# Editing a minibinder against an AAA domain-containing protein

The target is an AAA domain-containing protein.

Target sequence: MPVKIKVICGFPGSGKTSYIKEHINFKRDIVYDYDELANTISLMPRHTENKGIHPYLSDILKNMIKRAKNDKKIDCFWIIRTVPDQMFVNLLNGFDVEYFFINKTVFECLEQIQSDPNRKDSDKNWYSLLMGLQSELMKGAFEICQFIN

Starting binder sequence: NKFEKLIMKFLGKLEGEFFEIAEEFGVSPEDFEPLEEFALPQIREIRKELERIEDELSEEELKEKMKKIFKEFKENLIEFIKKLRKRNQ

Predicted complex (target, then binder):
Amino acid sequence: MPVKIKVICGFPGSGKTSYIKEHINFKRDIVYDYDELANTISLMPRHTENKGIHPYLSDILKNMIKRAKNDKKIDCFWIIRTVPDQMFVNLLNGFDVEYFFINKTVFECLEQIQSDPNRKDSDKNWYSLLMGLQSELMKGAFEICQFIN
Amino acid sequence: NKFEKLIMKFLGKLEGEFFEIAEEFGVSPEDFEPLEEFALPQIREIRKELERIEDELSEEELKEKMKKIFKEFKENLIEFIKKLRKRNQ
Repeated sequence: MPVKIKVICGFPGSGKTSYIKEHINFKRDIVYDYDELANTISLMPRHTENKGIHPYLSDILKNMIKRAKNDKKIDCFWIIRTVPDQMFVNLLNGFDVEYFFINKTVFECLEQIQSDPNRKDSDKNWYSLLMGLQSELMKGAFEICQFIN
Repeated sequence: NKFEKLIMKFLGKLEGEFFEIAEEFGVSPEDFEPLEEFALPQIREIRKELERIEDELSEEELKEKMKKIFKEFKENLIEFIKKLRKRNQ
């Protein structure tokens, strides 16, 4: 049976990884999680920036998609994606894809971030990032998504 | 949920208004955290209320209630900022 793709979208701090962990079949599924892979290939602290690895992580995603086209062993390919822009959607043409948005507000995400030492003490401007993503929500960036808790 | 996307967009509008008002009134960095602590529970309660009543309302009725909620939220937020300024003077 062809691989099914599930794209989990949502703001930072919304619980995308936790959602996947609740639903994944770890014997039959694979996951693309940019932050986990970034940590793994660079040993950098989570939520710090190393611009030099972005092309490598992008190539990993494209290679996983390419292999998934003819795969018969994997049931579900989970992809964590903050915003499912048209370029990303086009990469998945030809697959059975479901898009989800974790139903959390900016303030709910900020509260979660404040409780996480790795994010709380990072050099990221979480306010600016989250407000930009809220603007994307208002513009309809997540209309393709089913909203979930 | 019948109007889940509409409700989430509305909550985002409230959050955007929070930041616009805070900027308009020149809220200092030390006052920002108390302002968040005031606003976050209100947005949670607004979400709960909208989700509770959404099945009873048409889209037009829900939007009309949202307009009233937005006005009240804005007024409450401005009043709170004024109290913060008095306390910090």

All structures here are computed, so every effect on binding is a prediction rather than a measurement.

1. What happens when the binder's glycine 16, in helix 1, changes to asparagine? Prediction: affinity is much higher. Gly16 only grazes the target's Met131 and Gln134, and Asn16 keeps those light contacts while adding another with Met138. Elsewhere, binder Phe32 stops resting against target Tyr127. A small polar side chain may suit this spot beside a glutamine, but the contacts do not explain so large a gain. This design becomes the parent sequence, the one on which edits are built.

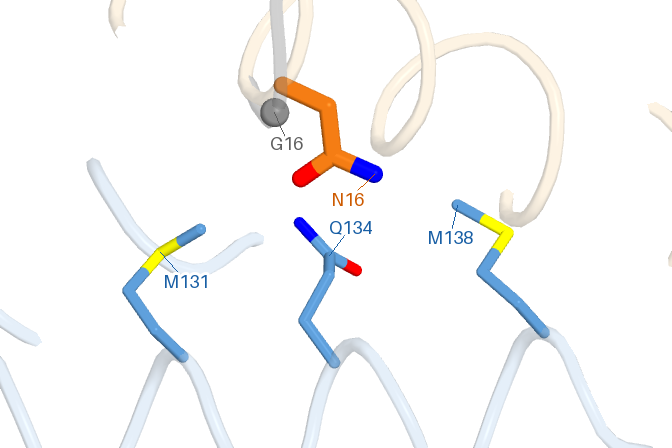
Glycine 16 to asparagine, with the old residue in gray, the new one in orange and the target's Met131, Gln134 and Met138 in blue. Here and below, any dashes link polar atoms that lie close in one sampled model; some don't hold up in repeat predictions, and the text doesn't count them.

2. Does changing glutamate 33 to leucine, in binder helix 2, make a difference? Prediction: affinity is about the same. Neither side chain has a lasting contact with the target, which probably explains why trading a charge for a hydrocarbon matters so little. The parent sequence keeps Glu33.

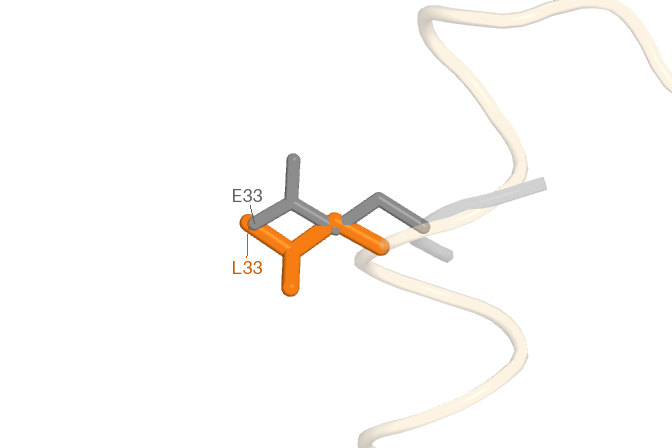
Glutamate 33 to leucine, with no target residue near enough to draw.

3. What about lysine 9 to tyrosine, in binder helix 1? Prediction: affinity is essentially unchanged. Lys9 forms a salt bridge with target Glu143, whereas Tyr9 brushes the target's Leu137 and Met138. Binder Met8 also gains packing against target Phe101, and binder Glu36 against target Phe107. These additions may offset the lost charge pair. The edit is not kept.

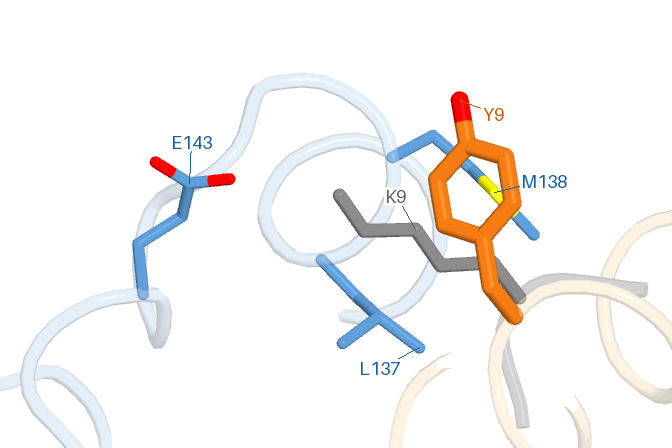
Lysine 9 to tyrosine, beside the target's Leu137, Met138 and Glu143.

4. How does the binder respond to lysine 13 to glycine, one turn along the same helix? Prediction: affinity holds steady. With or without its side chain, this residue makes only glancing contact with target Met138, so the lysine seems to contribute little to the interface. The parent sequence stays as it is.

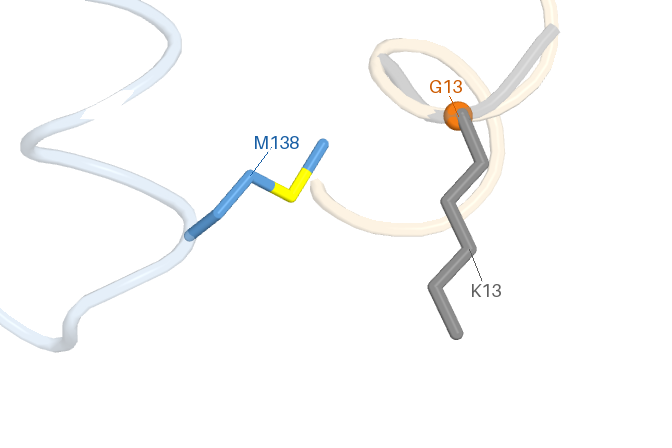
Lysine 13 to glycine, near the target's Met138.

5. What comes of changing arginine 47 to leucine, in binder helix 2? Prediction: affinity is much lower. Arg47 forms hydrogen bonds to both the backbone and side chain of target Asn103, plus a salt bridge with target Glu108. A leucine side chain can supply none of these, which is the likely cause. The edited binder cannot be placed reliably on the target, so its own contacts are unknown. Arg47 stays.

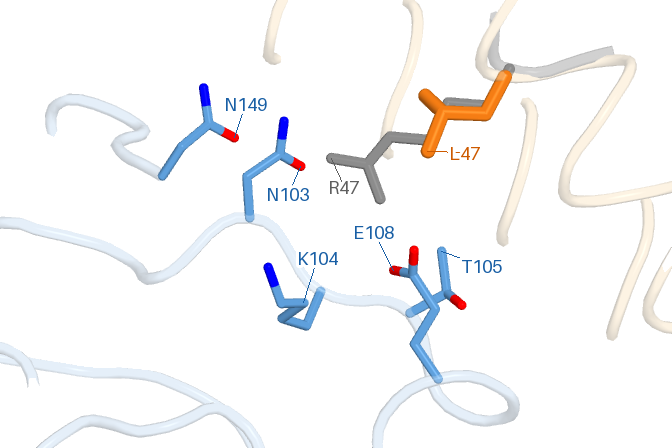
Arginine 47 to leucine, with the target's Asn103, Lys104, Thr105, Glu108 and Asn149.

6. What does glutamate 15 to leucine do in binder helix 1? Prediction: the design has far lower affinity than the parent sequence. Glu15 hydrogen-bonds to the target's Thr105 and Gln134 and to the backbone of Val106 and Phe107, while also packing against those last two. They begin a target helix, where backbone NH groups are typically free and welcome a negative charge. Leucine has no side-chain oxygen to offer them, a plausible reason for the drop, though the model gives no dependable arrangement to inspect. The edit is discarded.

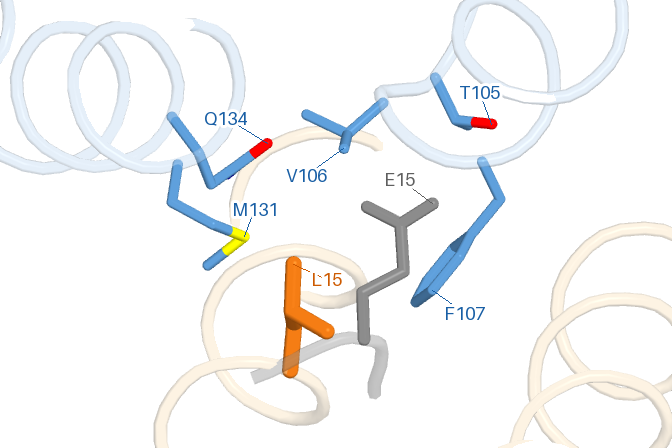
Glutamate 15 to leucine, among the target's Thr105, Val106, Phe107, Met131 and Gln134.

7. And if the binder edit is glutamate 15 to arginine? Prediction: affinity is much lower, and how the two proteins would meet is uncertain. Arginine is long and polar, but it is positive and donates hydrogen bonds where glutamate accepts them. That is probably a poor match for the backbone NH groups of target Val106 and Phe107. The parent sequence retains Glu15.

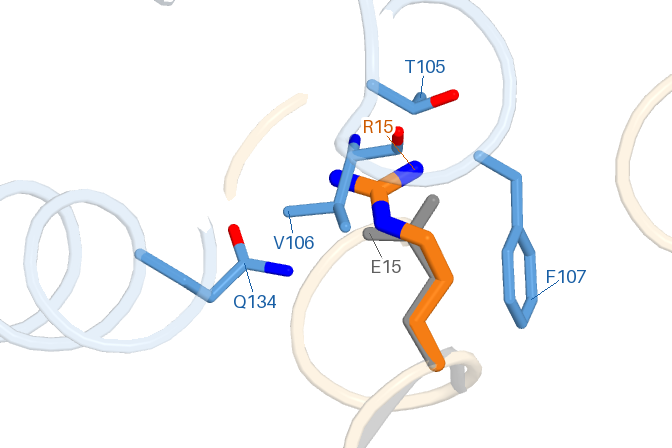
Glutamate 15 to arginine, overlaid on the pose of the parent sequence, with the target's Thr105, Val106, Phe107 and Gln134.

8. Where does glutamate 15 to alanine leave the binder? Prediction: at far lower affinity. No trustworthy bound structure emerges. Alanine favors helices and is too small to crowd its neighbors, so the result suggests that losing glutamate's interactions is damaging in itself, even without added bulk or a reversed charge. The edit is dropped.

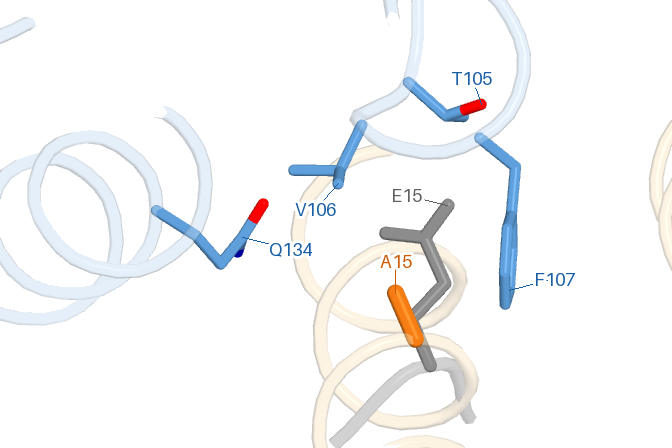
Glutamate 15 to alanine, facing the target's Thr105, Val106, Phe107 and Gln134.

9. How does asparagine 16 to isoleucine fare in binder helix 1? Prediction: affinity is lower. Asn16 lightly touches the target's Met131, Gln134 and Met138, while Ile16 sits more firmly against Gln134. Binder Lys13 also settles against target Met138. The extra packing brings no net benefit, perhaps because a branched, nonpolar side chain suits this position less than a small amide does. Asn16 remains.

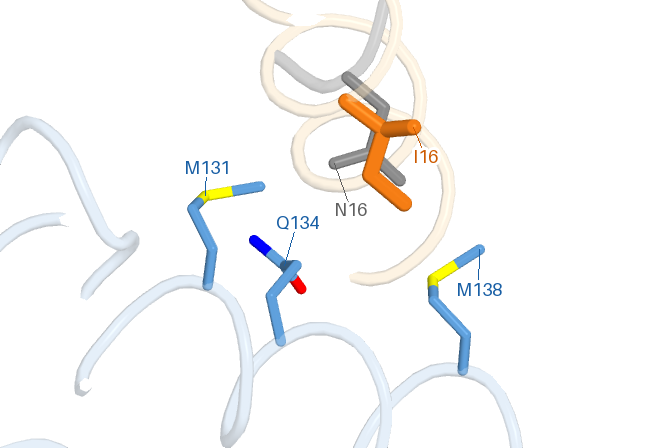
Asparagine 16 to isoleucine, next to the target's Met131, Gln134 and Met138.

10. What is the effect of arginine 47 to isoleucine, in binder helix 2? Prediction: much lower affinity. Ile47 only skims target Glu108, so the salt bridge is gone, as are the hydrogen bonds to target Asn103. Binder Met8 also gives up packing against Asn103 and gains it against target Leu137. Together with the leucine result, this suggests that the position depends on arginine's reach, charge and hydrogen-bond donors. The parent sequence is unchanged.

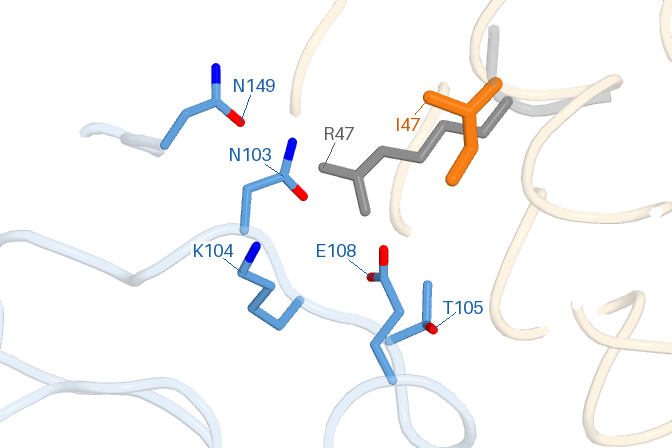
Arginine 47 to isoleucine, shown with the target's Asn103, Lys104, Thr105, Glu108 and Asn149.

11. What follows from changing the binder's glutamate 15 to asparagine? Prediction: affinity comes out far lower. The binder's placement is too uncertain for its contacts to be read. Asparagine can form hydrogen bonds, but it is shorter than glutamate and neutral. Polarity alone appears insufficient to replace the network linking Glu15 to the target's Thr105, Val106, Phe107 and Gln134. Glu15 stays.

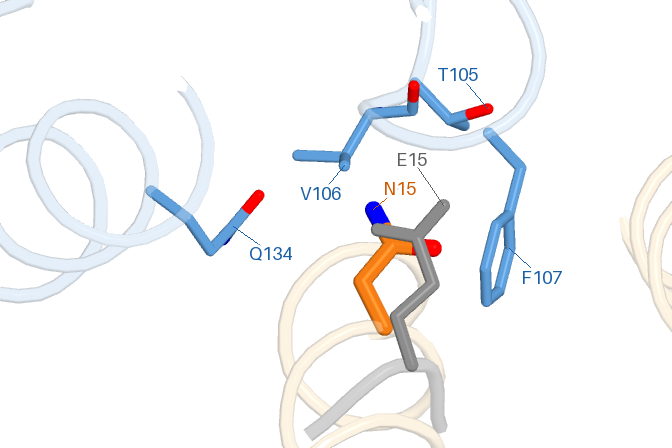
Glutamate 15 to asparagine, near the target's Thr105, Val106, Phe107 and Gln134.

12. How does the binder do with asparagine 16 to tyrosine? Prediction: its affinity is much lower. Tyr16 leans on target Met131, replacing asparagine's light contacts with Met131, Gln134 and Met138. Binder Lys5 gains a salt bridge with target Glu143, and binder Phe32 packs against target Tyr127 again. These gains do not account for the drop, although the ring may simply be too bulky here. The edit is set aside.

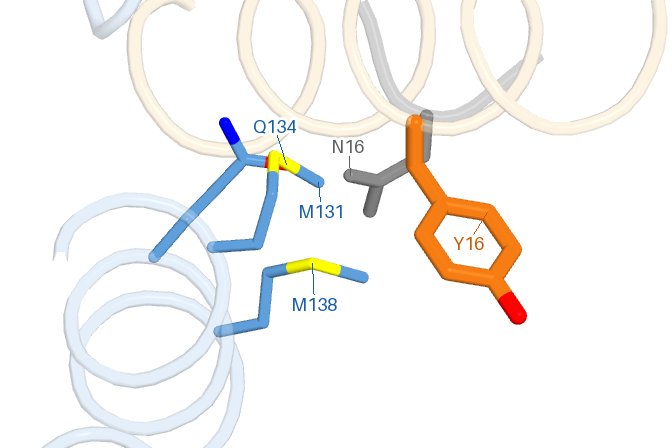
Asparagine 16 to tyrosine, alongside the target's Met131, Gln134 and Met138.

13. What about asparagine 16 to lysine at the same binder position? Prediction: affinity is lower than for the parent sequence. Lys16 still grazes the target's Met131 and Gln134 but no longer Met138, and the backbone of binder Gly12 gains a hydrogen bond to Gln134. A long, charged side chain seems a poor substitute for a short, neutral one, though the contacts give no clear reason. Asn16 is retained.

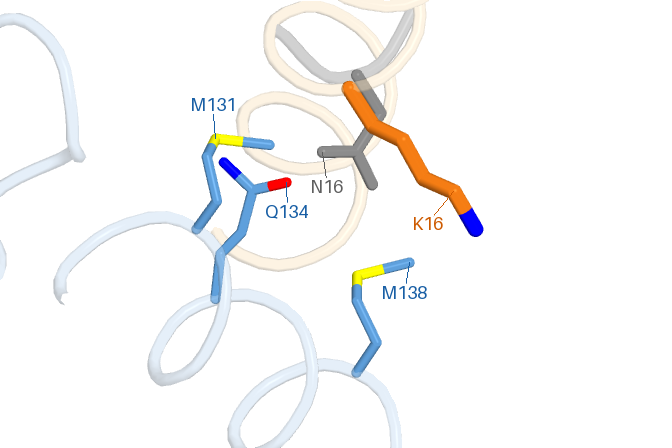
Asparagine 16 to lysine, with the target's Met131, Gln134 and Met138.

14. Does phenylalanine 19 to tyrosine, in binder helix 1, shift the result? Prediction: affinity stays level. Both rings nestle against the target's Phe107, Tyr127 and Met131, and binder Leu40 picks up packing against target Glu111. The shared aromatic ring probably does the work, with the added hydroxyl merely tolerated. The parent sequence keeps Phe19.

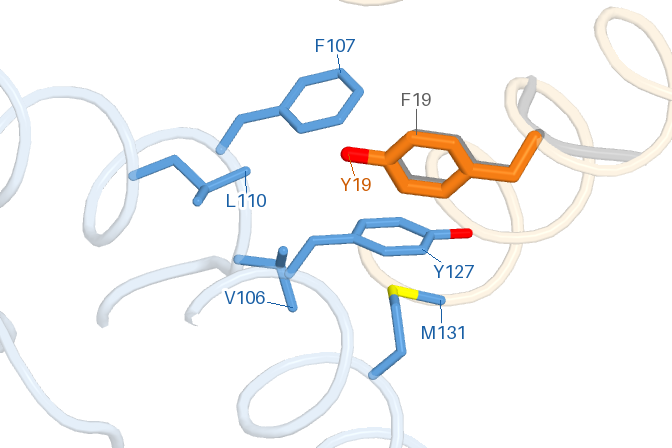
Phenylalanine 19 to tyrosine, among the target's Val106, Phe107, Leu110, Tyr127 and Met131.

15. What happens with glutamate 36 to phenylalanine, in binder helix 2? Prediction: affinity is higher. Glu36 makes only faint contact with target Phe107, whereas Phe36 packs against both Phe107 and its neighbor Leu110. Binder Leu40 also gains packing against target Glu111, though that appears in design 14 without benefit. The likelier explanation is that an aromatic ring covers this hydrophobic patch better than a carboxylate can. This design, carrying Asn16 and Phe36, becomes the parent sequence.

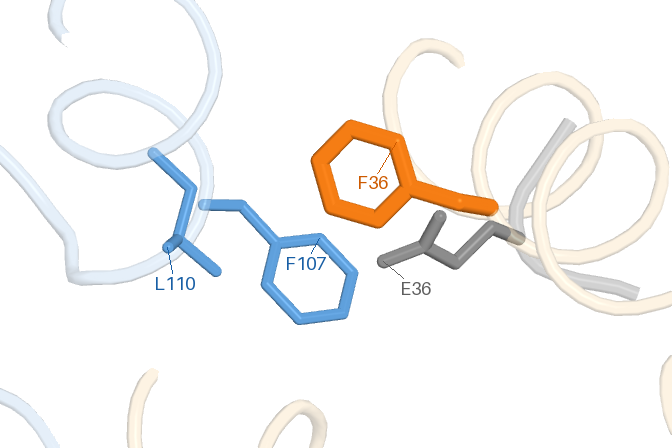
Glutamate 36 to phenylalanine, beside the target's Phe107 and Leu110.

16. What does valine 27 to phenylalanine do in the loop between the binder's first two helices? Prediction: there is no appreciable change in affinity. Neither residue engages the target consistently, so the larger hydrophobic side chain presumably has nothing there to cover. The edit is not carried forward.

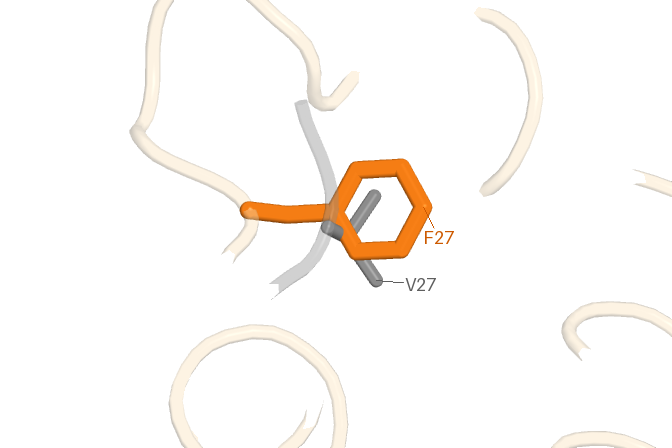
Valine 27 to phenylalanine, with no target residue within drawing distance.

17. How does asparagine 16 to leucine play out in binder helix 1? Prediction: affinity is far lower. Leu16 presses against the target's Met131 and Gln134, which asparagine only brushes. Binder Phe32 regains its contact with target Tyr127, while binder Lys9 loses its packing against target Met138. As with isoleucine and tyrosine, closer packing accompanies a poorer result, suggesting a preference for a compact polar residue. Asn16 stays.

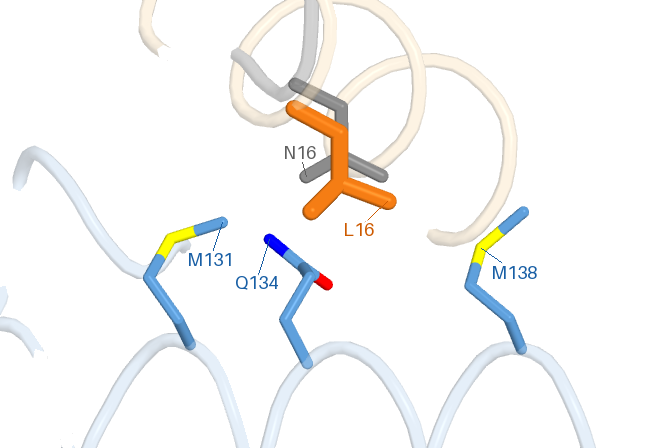
Asparagine 16 to leucine, near the target's Met131, Gln134 and Met138.

18. Does glycine 12 to alanine, in binder helix 1, alter anything? Prediction: affinity is much the same. Gly12 skims the target's Gln134 and Met138, and Ala12 rests against Gln134. Binder Met8 exchanges packing with target Asn103 for packing with target Leu137. There appears to be room for a methyl group but little reward for it, and the parent sequence keeps Gly12.

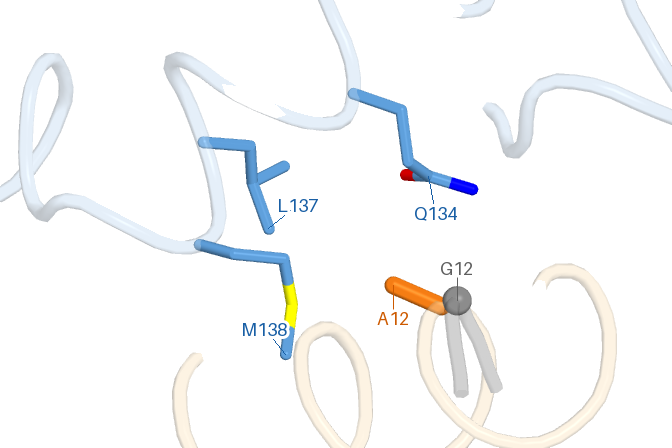
Glycine 12 to alanine, next to the target's Gln134, Leu137 and Met138.

19. What results from glutamate 15 to aspartate, in binder helix 1? Prediction: the edit gives much lower affinity. Asp15 still packs against the target's Val106 and Phe107 and hydrogen-bonds to the Val106 backbone, but it loses the bonds to Thr105, Gln134 and the Phe107 backbone. Binder Gly12 gains a backbone hydrogen bond to target Gln134, and binder Phe32 meets target Tyr127, without making up the difference. Aspartate has glutamate's charge but is one methylene shorter, so reach appears to be crucial. Glu15 remains.

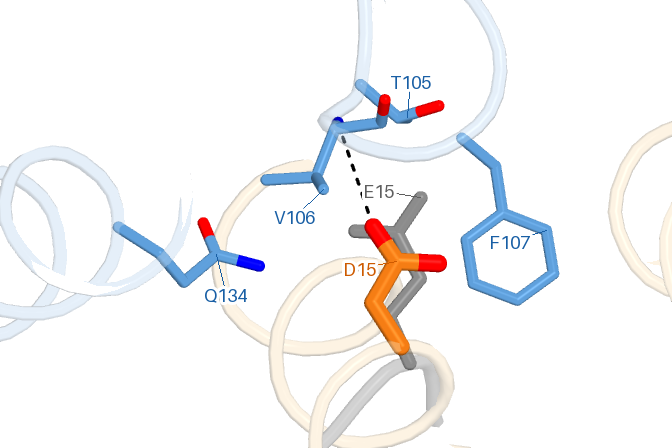
Glutamate 15 to aspartate, with the target's Thr105, Val106, Phe107 and Gln134.

The best design overall carries two edits, glycine 16 to asparagine and glutamate 36 to phenylalanine. Its predicted affinity is much higher than that of the starting binder, and its interface is modeled with confidence.

Final binder sequence: NKFEKLIMKFLGKLENEFFEIAEEFGVSPEDFEPLFEFALPQIREIRKELERIEDELSEEELKEKMKKIFKEFKENLIEFIKKLRKRNQ

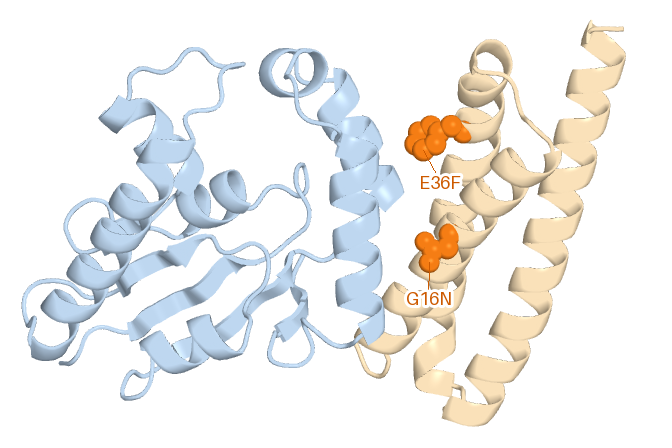
The final complex, with the target in pale blue, the binder in pale orange and the edited side chains, Asn16 and Phe36, as orange spheres.

For this target, the predictions favor a binder with two charged anchors. Position 15 needs glutamate, whose length and charge appear to fit the start of the target helix at Val106 and Phe107 while also reaching Thr105 and Gln134. Leucine, arginine, alanine, asparagine and even aspartate all give far lower predicted affinity. Position 47 favors arginine, which links the target's Asn103 and Glu108, over nonpolar leucine or isoleucine.

Alongside these anchors, the predictions favor hydrophobic cover for target Phe107. The binder's Phe18, Phe19, Phe36, Leu40 and Ile43 gather around it, with Phe36 extending to target Leu110 and tyrosine serving about equally well at position 19. In the final model, binder Glu4, Lys5 and Met8 also lie against target Phe147, and binder Arg44 pairs with target Glu111, although no edit tests those positions.

At binder position 16, the predictions favor small, neutral, polar asparagine over glycine, isoleucine, leucine, tyrosine and lysine, for reasons its light contacts leave unclear. The edits tried at positions 9, 12, 13, 27 and 33 make little predicted difference. The changes to avoid are shortening Glu15, removing the charge from either anchor, and filling position 16 with a longer or greasier side chain.